The starting design was a 78-residue minibinder against cyanamide hydratase from Pleosporomycetidae. Every structure and outcome described here was predicted, and none was measured.

Target sequence: MSSGNQDVASFGWTAVPRSQSKLIAELGDVQPARTSVNDIKLPESELAKKTYDYAKEKLPEKTFNHSLRVFYYGAAIAKAHFPQWSTFLETYYLTCLLHDIGTTDDNLSGTHMSFEYYGAFIALEFLKQVGAPKNQAESVSEAIVRHADLGEAGTLTSLGQLIQLSTVFGEW

Starting design: MYTEEQRIGLIFLRFALLAVYIDMNFGGGDEDVDIDELFDEALEGMPDELLEKLYDGEDIDLEVIKKIIDYVREFFNQ

A model of the two together, with the target as the first chain:
């Protein structure tokens, strides 16, 4: 057993409040870090590049551009307010690229599942196929399942909360 | 000095400013904008009715978030 606790933080598995107000209350009086949106860079690992190419191929251009904006927004939130989440920004990038994969015309017509579940299964299979570590691929899939599941009770993973915050504010 | 509920609401406003700024500037190549300066201006200009809802930070729901974002979009278009 070589992974354990580092995988939890590194892939965004940490449990956080599902309620966004409770999550924010846990920040307390800590001043946000100074934010510069222009300092945010796209990850460039081989896994990131393969996922980028896959998403660009499968998603309509507007949906793909939306996924990129969601990455920039969530990275800005993490740097300003949740610096401990910087450890999983590449995993977050993969999540952003894949989070709407279940909404393509082919995928909507190819299943009776909700798009969140079907998209999460597609993402899991793709990431495993291209060599992502199991805990990373599963964290992405978990976050996609829950990303539109707003509510006051219980928990999400930190990755799931970041994509949910980013899509809630980023759709308007 | 802000109360806990006020601090929560102010962070929701910061989230809205970041979201709208990125949405308006993605693919455009505009100048770097200091979000912290915009935050102070946006807060100062916020209508009292919305500010009361913002300052009730534990009760901010999707409806209030939409109103904050609408205000921020108007703020950027001034």
């Amino acid at each position: 057993m070589s992974s354990g606790n580092q995988d939890v933080a590194s892939f965004g598995w940490t449990a956080v409040p599902r309620s966004q107000s409770k999550l924010i209350a846990e920040l307390g009086d800590v001043q946000p870090a100074r934010t510069s949106v222009n300092d945010i860079k796209l990850p460039e690992s081989e896994l990131a590049k393969k996922t980028y190419d896959y998403a660009k191929e499968k998603l309509p251009e507007k949906t793909f551009n939306h996924s990129l904006r969601v990455f920039y927004y969530g990275a800005a939130i993490a740097k300003a307010h949740f610096p401990q989440w910087s450890t999983f920004l590449e995993t977050y990038y993969l999540t952003c690229l894949l989070h709407d994969i279940g909404t393509t015309d082919d995928n909507l017509s190819g299943t009776h599942m909700s798009f969140e579940y079907y998209g999460a299964f597609i993402a899991l299979e793709f990431l495993k196929q291209v060599g992502a570590p199991k805990n990373q691929a599963e964290s992405v899939s978990e976050a996609i399942v829950r990303h539109a599941d707003l509510g006051e009770a219980g928990t999400l993973t930190s990755l799931g909360q970041l994509i949910q915050l980013s899509t809630v504010f980023g759709e308007w | 000095m802000y109360t806990e509920e006020q601090r929560i609401g102010l962070i929701f406003l910061r989230f809205a400013l970041l979201a709208v700024y990125i949405d308006m500037n993605f693919g455009g190549g505009d100048e770097d904008v200091d979000i912290d300066e915009l935050f102070d201006e946006a807060l100062e200009g916020m209508p009292d009715e919305l500010l009361e809802k913002l300052y009730d930070g534990e009760d901010i729901d999707l409806e209030v978030i939409k109103k904050i974002i609408d205000y921020v979009r108007e703020f950027f278009n001034q």

The binder's first helix lay along a largely hydrophobic target surface that included Ile24, Tyr73, Ile77 and Phe169. Its fourth helix met target Val168, Phe169 and Trp172, while binder Arg7 and Asp23 formed salt bridges with target Asp29 and Arg69, respectively. Each design below was made from, and compared with, the best so far, called the incumbent. All changes were to the binder.

## Design 1: Arg14Trp

Arg14, on the first helix, rested against target Pro32. Replacing it with tryptophan gave a poorer predicted binder, and the start remained the incumbent. The indole lay against target Ala80 and His81 instead, while binder Phe15 lost target Leu165 and binder Ile22 lost target Tyr72. The bulky ring may have nudged the helix out of place.

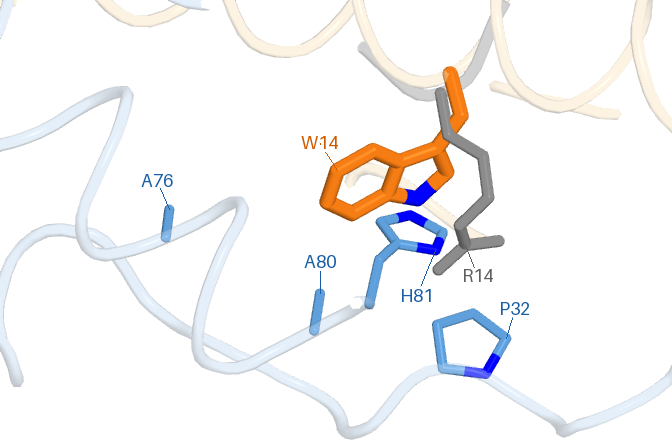
Arg14Trp, with the old side chain in gray, the new one in orange, and target Pro32, Ala80 and His81 in blue. Each close-up shows one of several predicted models, with close polar atoms joined by dashes; the description keeps to bonds found in a majority of the models.

## Design 2: Ile22Leu and Ile65Val

Ile22 on the first helix touched target Val37, Tyr72 and Tyr73, and Ile65 on the fourth touched target Val168 and Phe169. With both changed, the modelled interface deteriorated, so neither change was kept. Of those target partners, Leu22 retained only Tyr73 and Val65 only Phe169. Shifting a branch and removing a carbon each thinned the packing, and either could have been responsible.

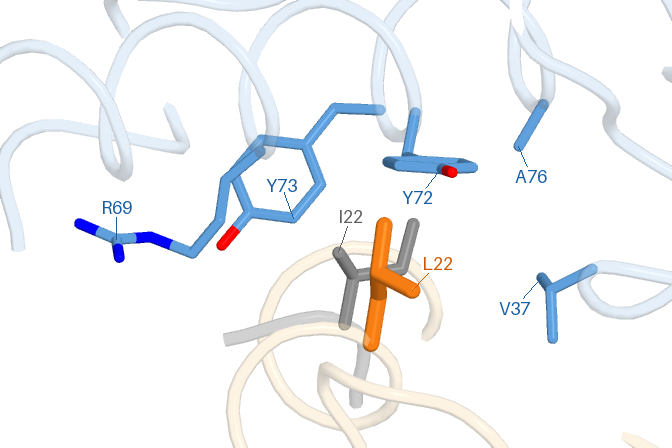
Ile22Leu beside target Val37, Tyr72 and Tyr73.

## Design 3: Ala16Leu and Ile22Val

This design enlarged Ala16, which faced target Phe169 from the first helix, and shortened Ile22 beside target Val37, Tyr72 and Tyr73. It was a poorer predicted binder and was dropped. Leu16 still met target Phe169, but Val22 no longer reached target Val37, and the fourth helix lost some packing. Both a gap at position 22 and crowding at position 16 were plausible causes.

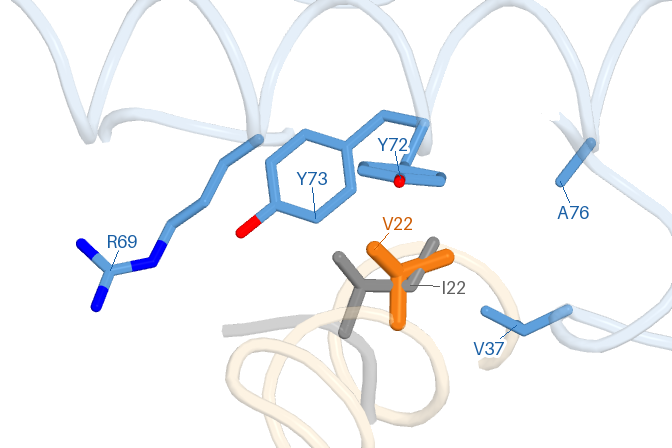
Ile22Val with target Val37, Tyr72 and Tyr73.

## Design 4: Arg14Tyr and Ala16Val

Tyrosine replaced Arg14 next to target Pro32, and valine replaced Ala16 next to target Phe169. The modelled interface deteriorated sharply, and the incumbent stood. The binder could not be placed reliably, so no contacts could explain the loss or divide it between the changes. An unfavorable aromatic ring at position 14 would, however, fit the earlier tryptophan result.

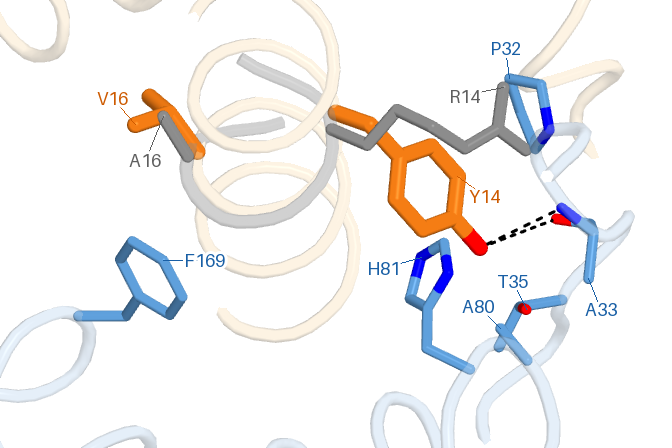
Arg14Tyr and Ala16Val with target Pro32, His81 and Phe169.

## Design 5: Phe26Glu

Phe26, in the loop after the first helix, lay across target Asn65, Leu68, Arg69 and Tyr72. Glutamate there made a poorer predicted binder, so phenylalanine stayed. Glu26 found no lasting partner, despite the positive charge of nearby target Arg69. The patch seemed to favor a broad ring, which can cover a tyrosine and the nonpolar stem of an arginine.

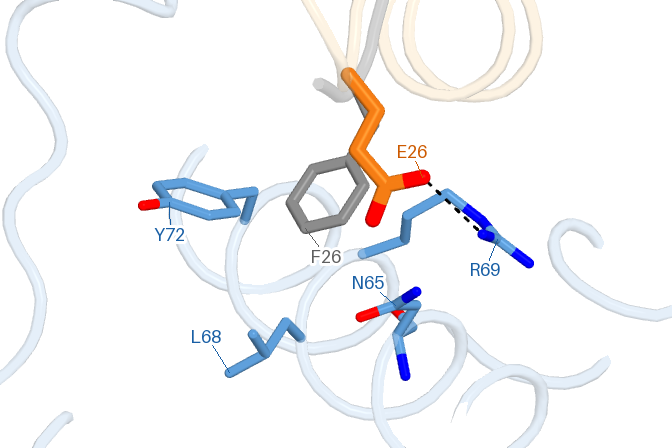
Phe26Glu with target Asn65, Leu68, Arg69 and Tyr72.

## Design 6: Ala16Ile and Ile60Val

Ala16 contacted target Phe169, whereas the loop residue Ile60 only grazed target Ser21. Changing both left predicted binding about the same, and the incumbent was retained. Ile16 still touched target Phe169, and Val60 had no consistent contact. Binder Asp59 gained a hydrogen bond to target Ser19, but binder Ala19 and Ile65 lost some packing. Position 16 could apparently accept a larger side chain, though without evident benefit.

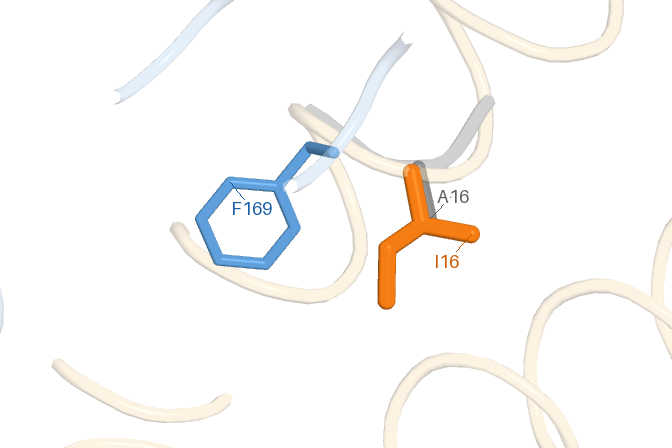
Ala16Ile beside target Phe169.

## Design 7: Ile8Leu

Early in the first helix, Ile8 nestled among target Ser21, Ile24 and Ala25. The leucine version was a far poorer predicted binder and was discarded. No dependable placement emerged, leaving the cause uncertain. Since the two side chains are isomers, shape presumably mattered here more than hydrophobicity alone.

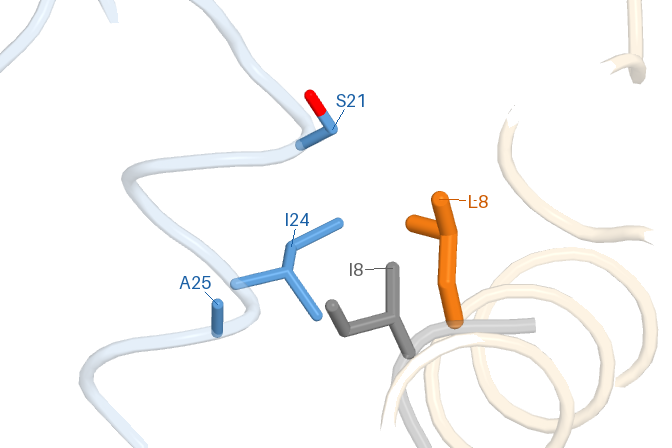
Ile8Leu with target Ser21, Ile24 and Ala25.

## Design 8: Phe15Ile

From the middle of the first helix, Phe15 reached target Ile24, Ile77, His81, Leu165 and Phe169. When it became isoleucine, the modelled interface deteriorated, and the change was set aside. Ile15 fell short of target Ile24 and Leu165, and a backbone hydrogen bond to target Tyr73 disappeared. The smaller side chain probably could not span this pocket.

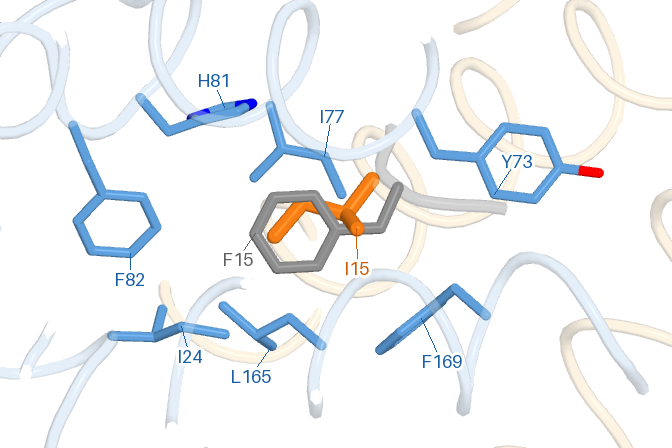
Phe15Ile among target Ile24, Ile77, His81, Leu165 and Phe169.

## Design 9: Asp32Ile and Asp34Glu

In a binder loop, Asp32 hydrogen-bonded to target Ser36 and Asp34 paired with target Arg34. The double change made little difference to predicted binding and was not carried forward. Both polar links vanished, while Ile32 settled against target Val37. New hydrophobic contact may have offset the loss, or the links may have been worth little, as is common where water competes for them.

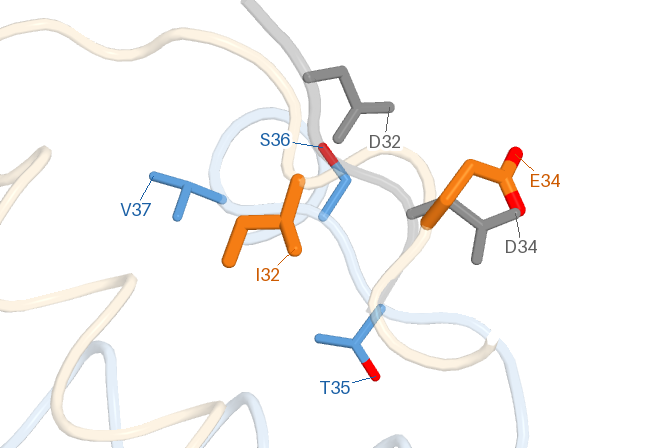
Asp32Ile and Asp34Glu near target Thr35, Ser36 and Val37, with the old binder overlaid on the new pose.

## Design 10: Ile65Phe

Phenylalanine took the place of Ile65, which joined the fourth helix to target Val168 and Phe169. The result was a much poorer predicted binder, so isoleucine remained. Its position on the target was too uncertain to yield contacts, but the rigid ring may have been too large for the space.

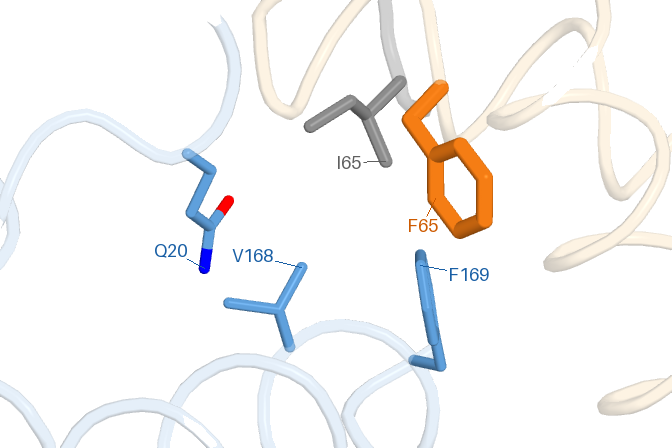
Ile65Phe with target Gln20, Val168 and Phe169.

## Design 11: Phe12Asn and Ala19Arg

On the first helix, Phe12 covered target Gln20, Ser21, Ile24 and Phe169, and Ala19 sat against target Tyr73 and Phe169. The modelled interface deteriorated with this pair, and the incumbent held. Asn12 merely brushed the target. Arg19 kept alanine's partners, reached target Trp172 and hydrogen-bonded to the target backbone at Phe169, Gly170 and Trp172. Losing the ring may have outweighed these gains, although burying arginine's charge could also have been costly.

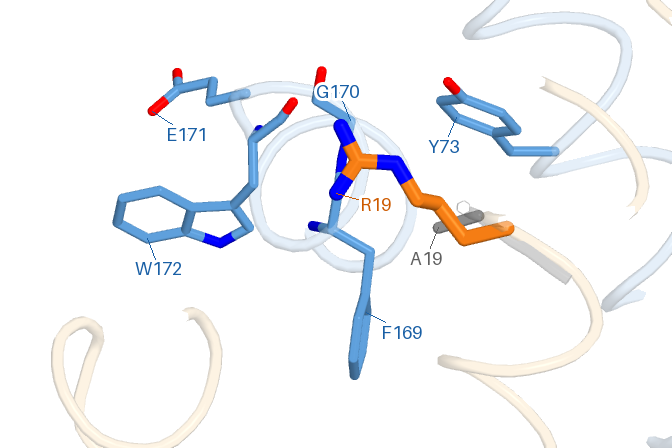
Ala19Arg with target Tyr73, Phe169, Gly170 and Trp172.

## Design 12: Asp23Asn and Glu58Asp

Asp23, late in the first helix, formed a salt bridge with target Arg69, while the loop residue Glu58 skimmed target Ser21. Predicted binding was essentially unchanged by the two replacements, and neither was adopted. Asn23 hydrogen-bonded to the same arginine, and Asp58 stayed peripheral. A neutral polar partner therefore seemed adequate for target Arg69.

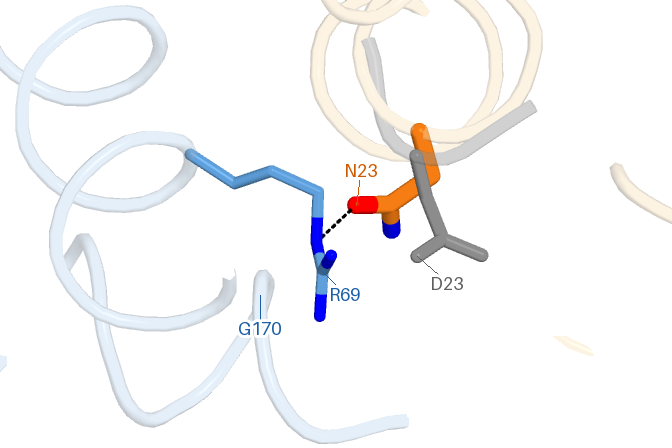
Asp23Asn near target Arg69 and Gly170.

## Design 13: Arg7Gln

Near the start of the first helix, Arg7 lay against target Asp29 and paired with its charge. Glutamine produced a poorer predicted binder, so arginine was retained. Gln7 made only glancing contact with target Gly28 and Asp29, suggesting that this site depended on arginine's reach, its charge or both.

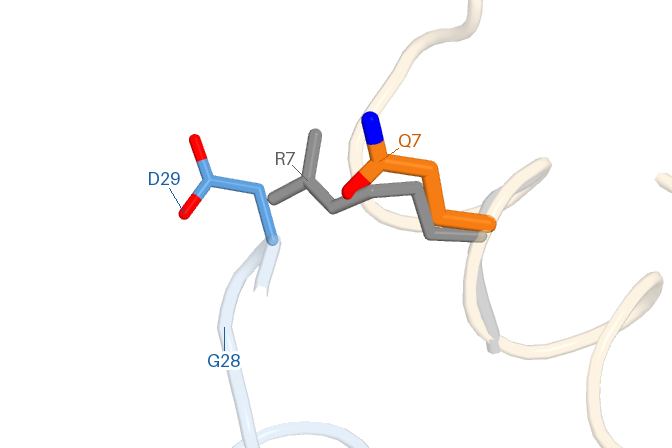
Arg7Gln beside target Gly28 and Asp29.

## Design 14: Ala19Val

Ala19, whose methyl group touched target Tyr73 and Phe169, became valine. The modelled interface improved greatly, and this design became the incumbent. Val19 met the same two rings, and its extra methyl groups probably filled the space beside them more snugly, without introducing a charge as arginine had. Binder Asp23 also gained a hydrogen bond to target Tyr73, as did binder Arg14 to target His81, though the latter had appeared in poorer designs too.

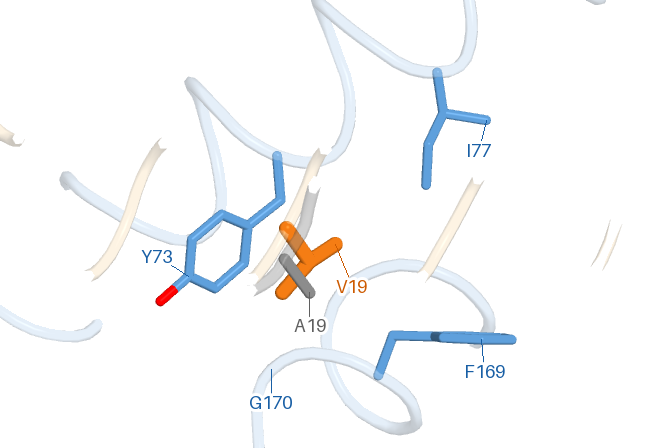
Ala19Val with target Tyr73, Ile77 and Phe169.

## Design 15: Ile11Thr and Ile35Phe

In the Val19 incumbent, Ile11 on the first helix touched target Ile24 and His81, while Ile35 on the second had no regular target partner. Changing both yielded a better predicted binder, which took over as incumbent. Thr11 kept only target Ile24, and binder Arg14 lost its hydrogen bond to target His81, but Phe35 now reached target Val37. That added packing offered a plausible explanation, although neither change was tested alone.

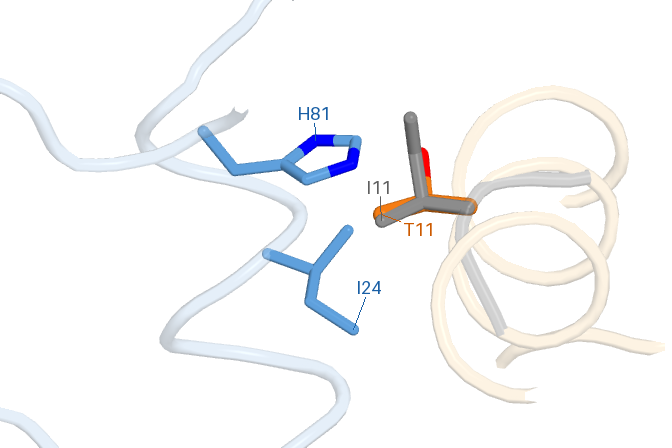
Ile11Thr beside target Ile24 and His81.

## The final design and what the predictions favored

The best design overall carried Ile11Thr, Ala19Val and Ile35Phe. It was a far better predicted binder than the start, and its interface was modelled with confidence.

Final design: MYTEEQRIGLTFLRFALLVVYIDMNFGGGDEDVDFDELFDEALEGMPDELLEKLYDGEDIDLEVIKKIIDYVREFFNQ

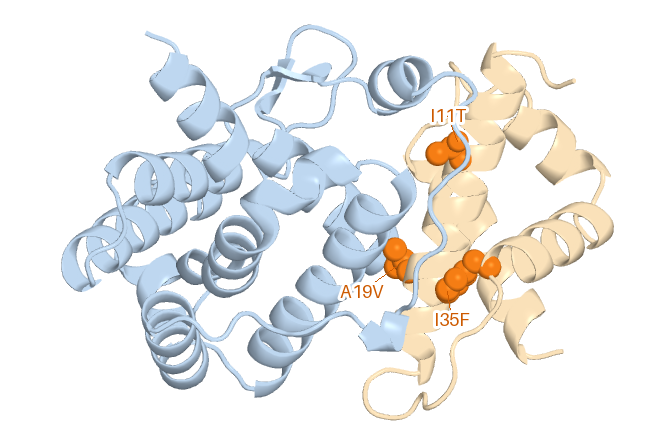
The whole final complex, with the target in pale blue, the binder in pale orange and the side chains that differ from the start as orange spheres.

The predictions favored a closely fitted hydrophobic face on the binder's first helix: isoleucine at 8, phenylalanine at 15 and, most clearly, valine at 19 against target Tyr73 and Phe169. Binder Phe12 and Ile22 completed that face, though they were only changed in pairs. Around it, the models preferred phenylalanine at 26, isoleucine at 65 and an arginine at 7 to meet target Asp29. Binder Thr11 and Phe35 were favored together, while positions 23, 32, 34, 58 and 60 tolerated the replacements tried.

The predictions argued against aromatic rings at binder positions 14 and 65, against trading the contacting phenylalanines for smaller or polar residues, and against assuming that leucine or valine could stand in for a well-seated isoleucine.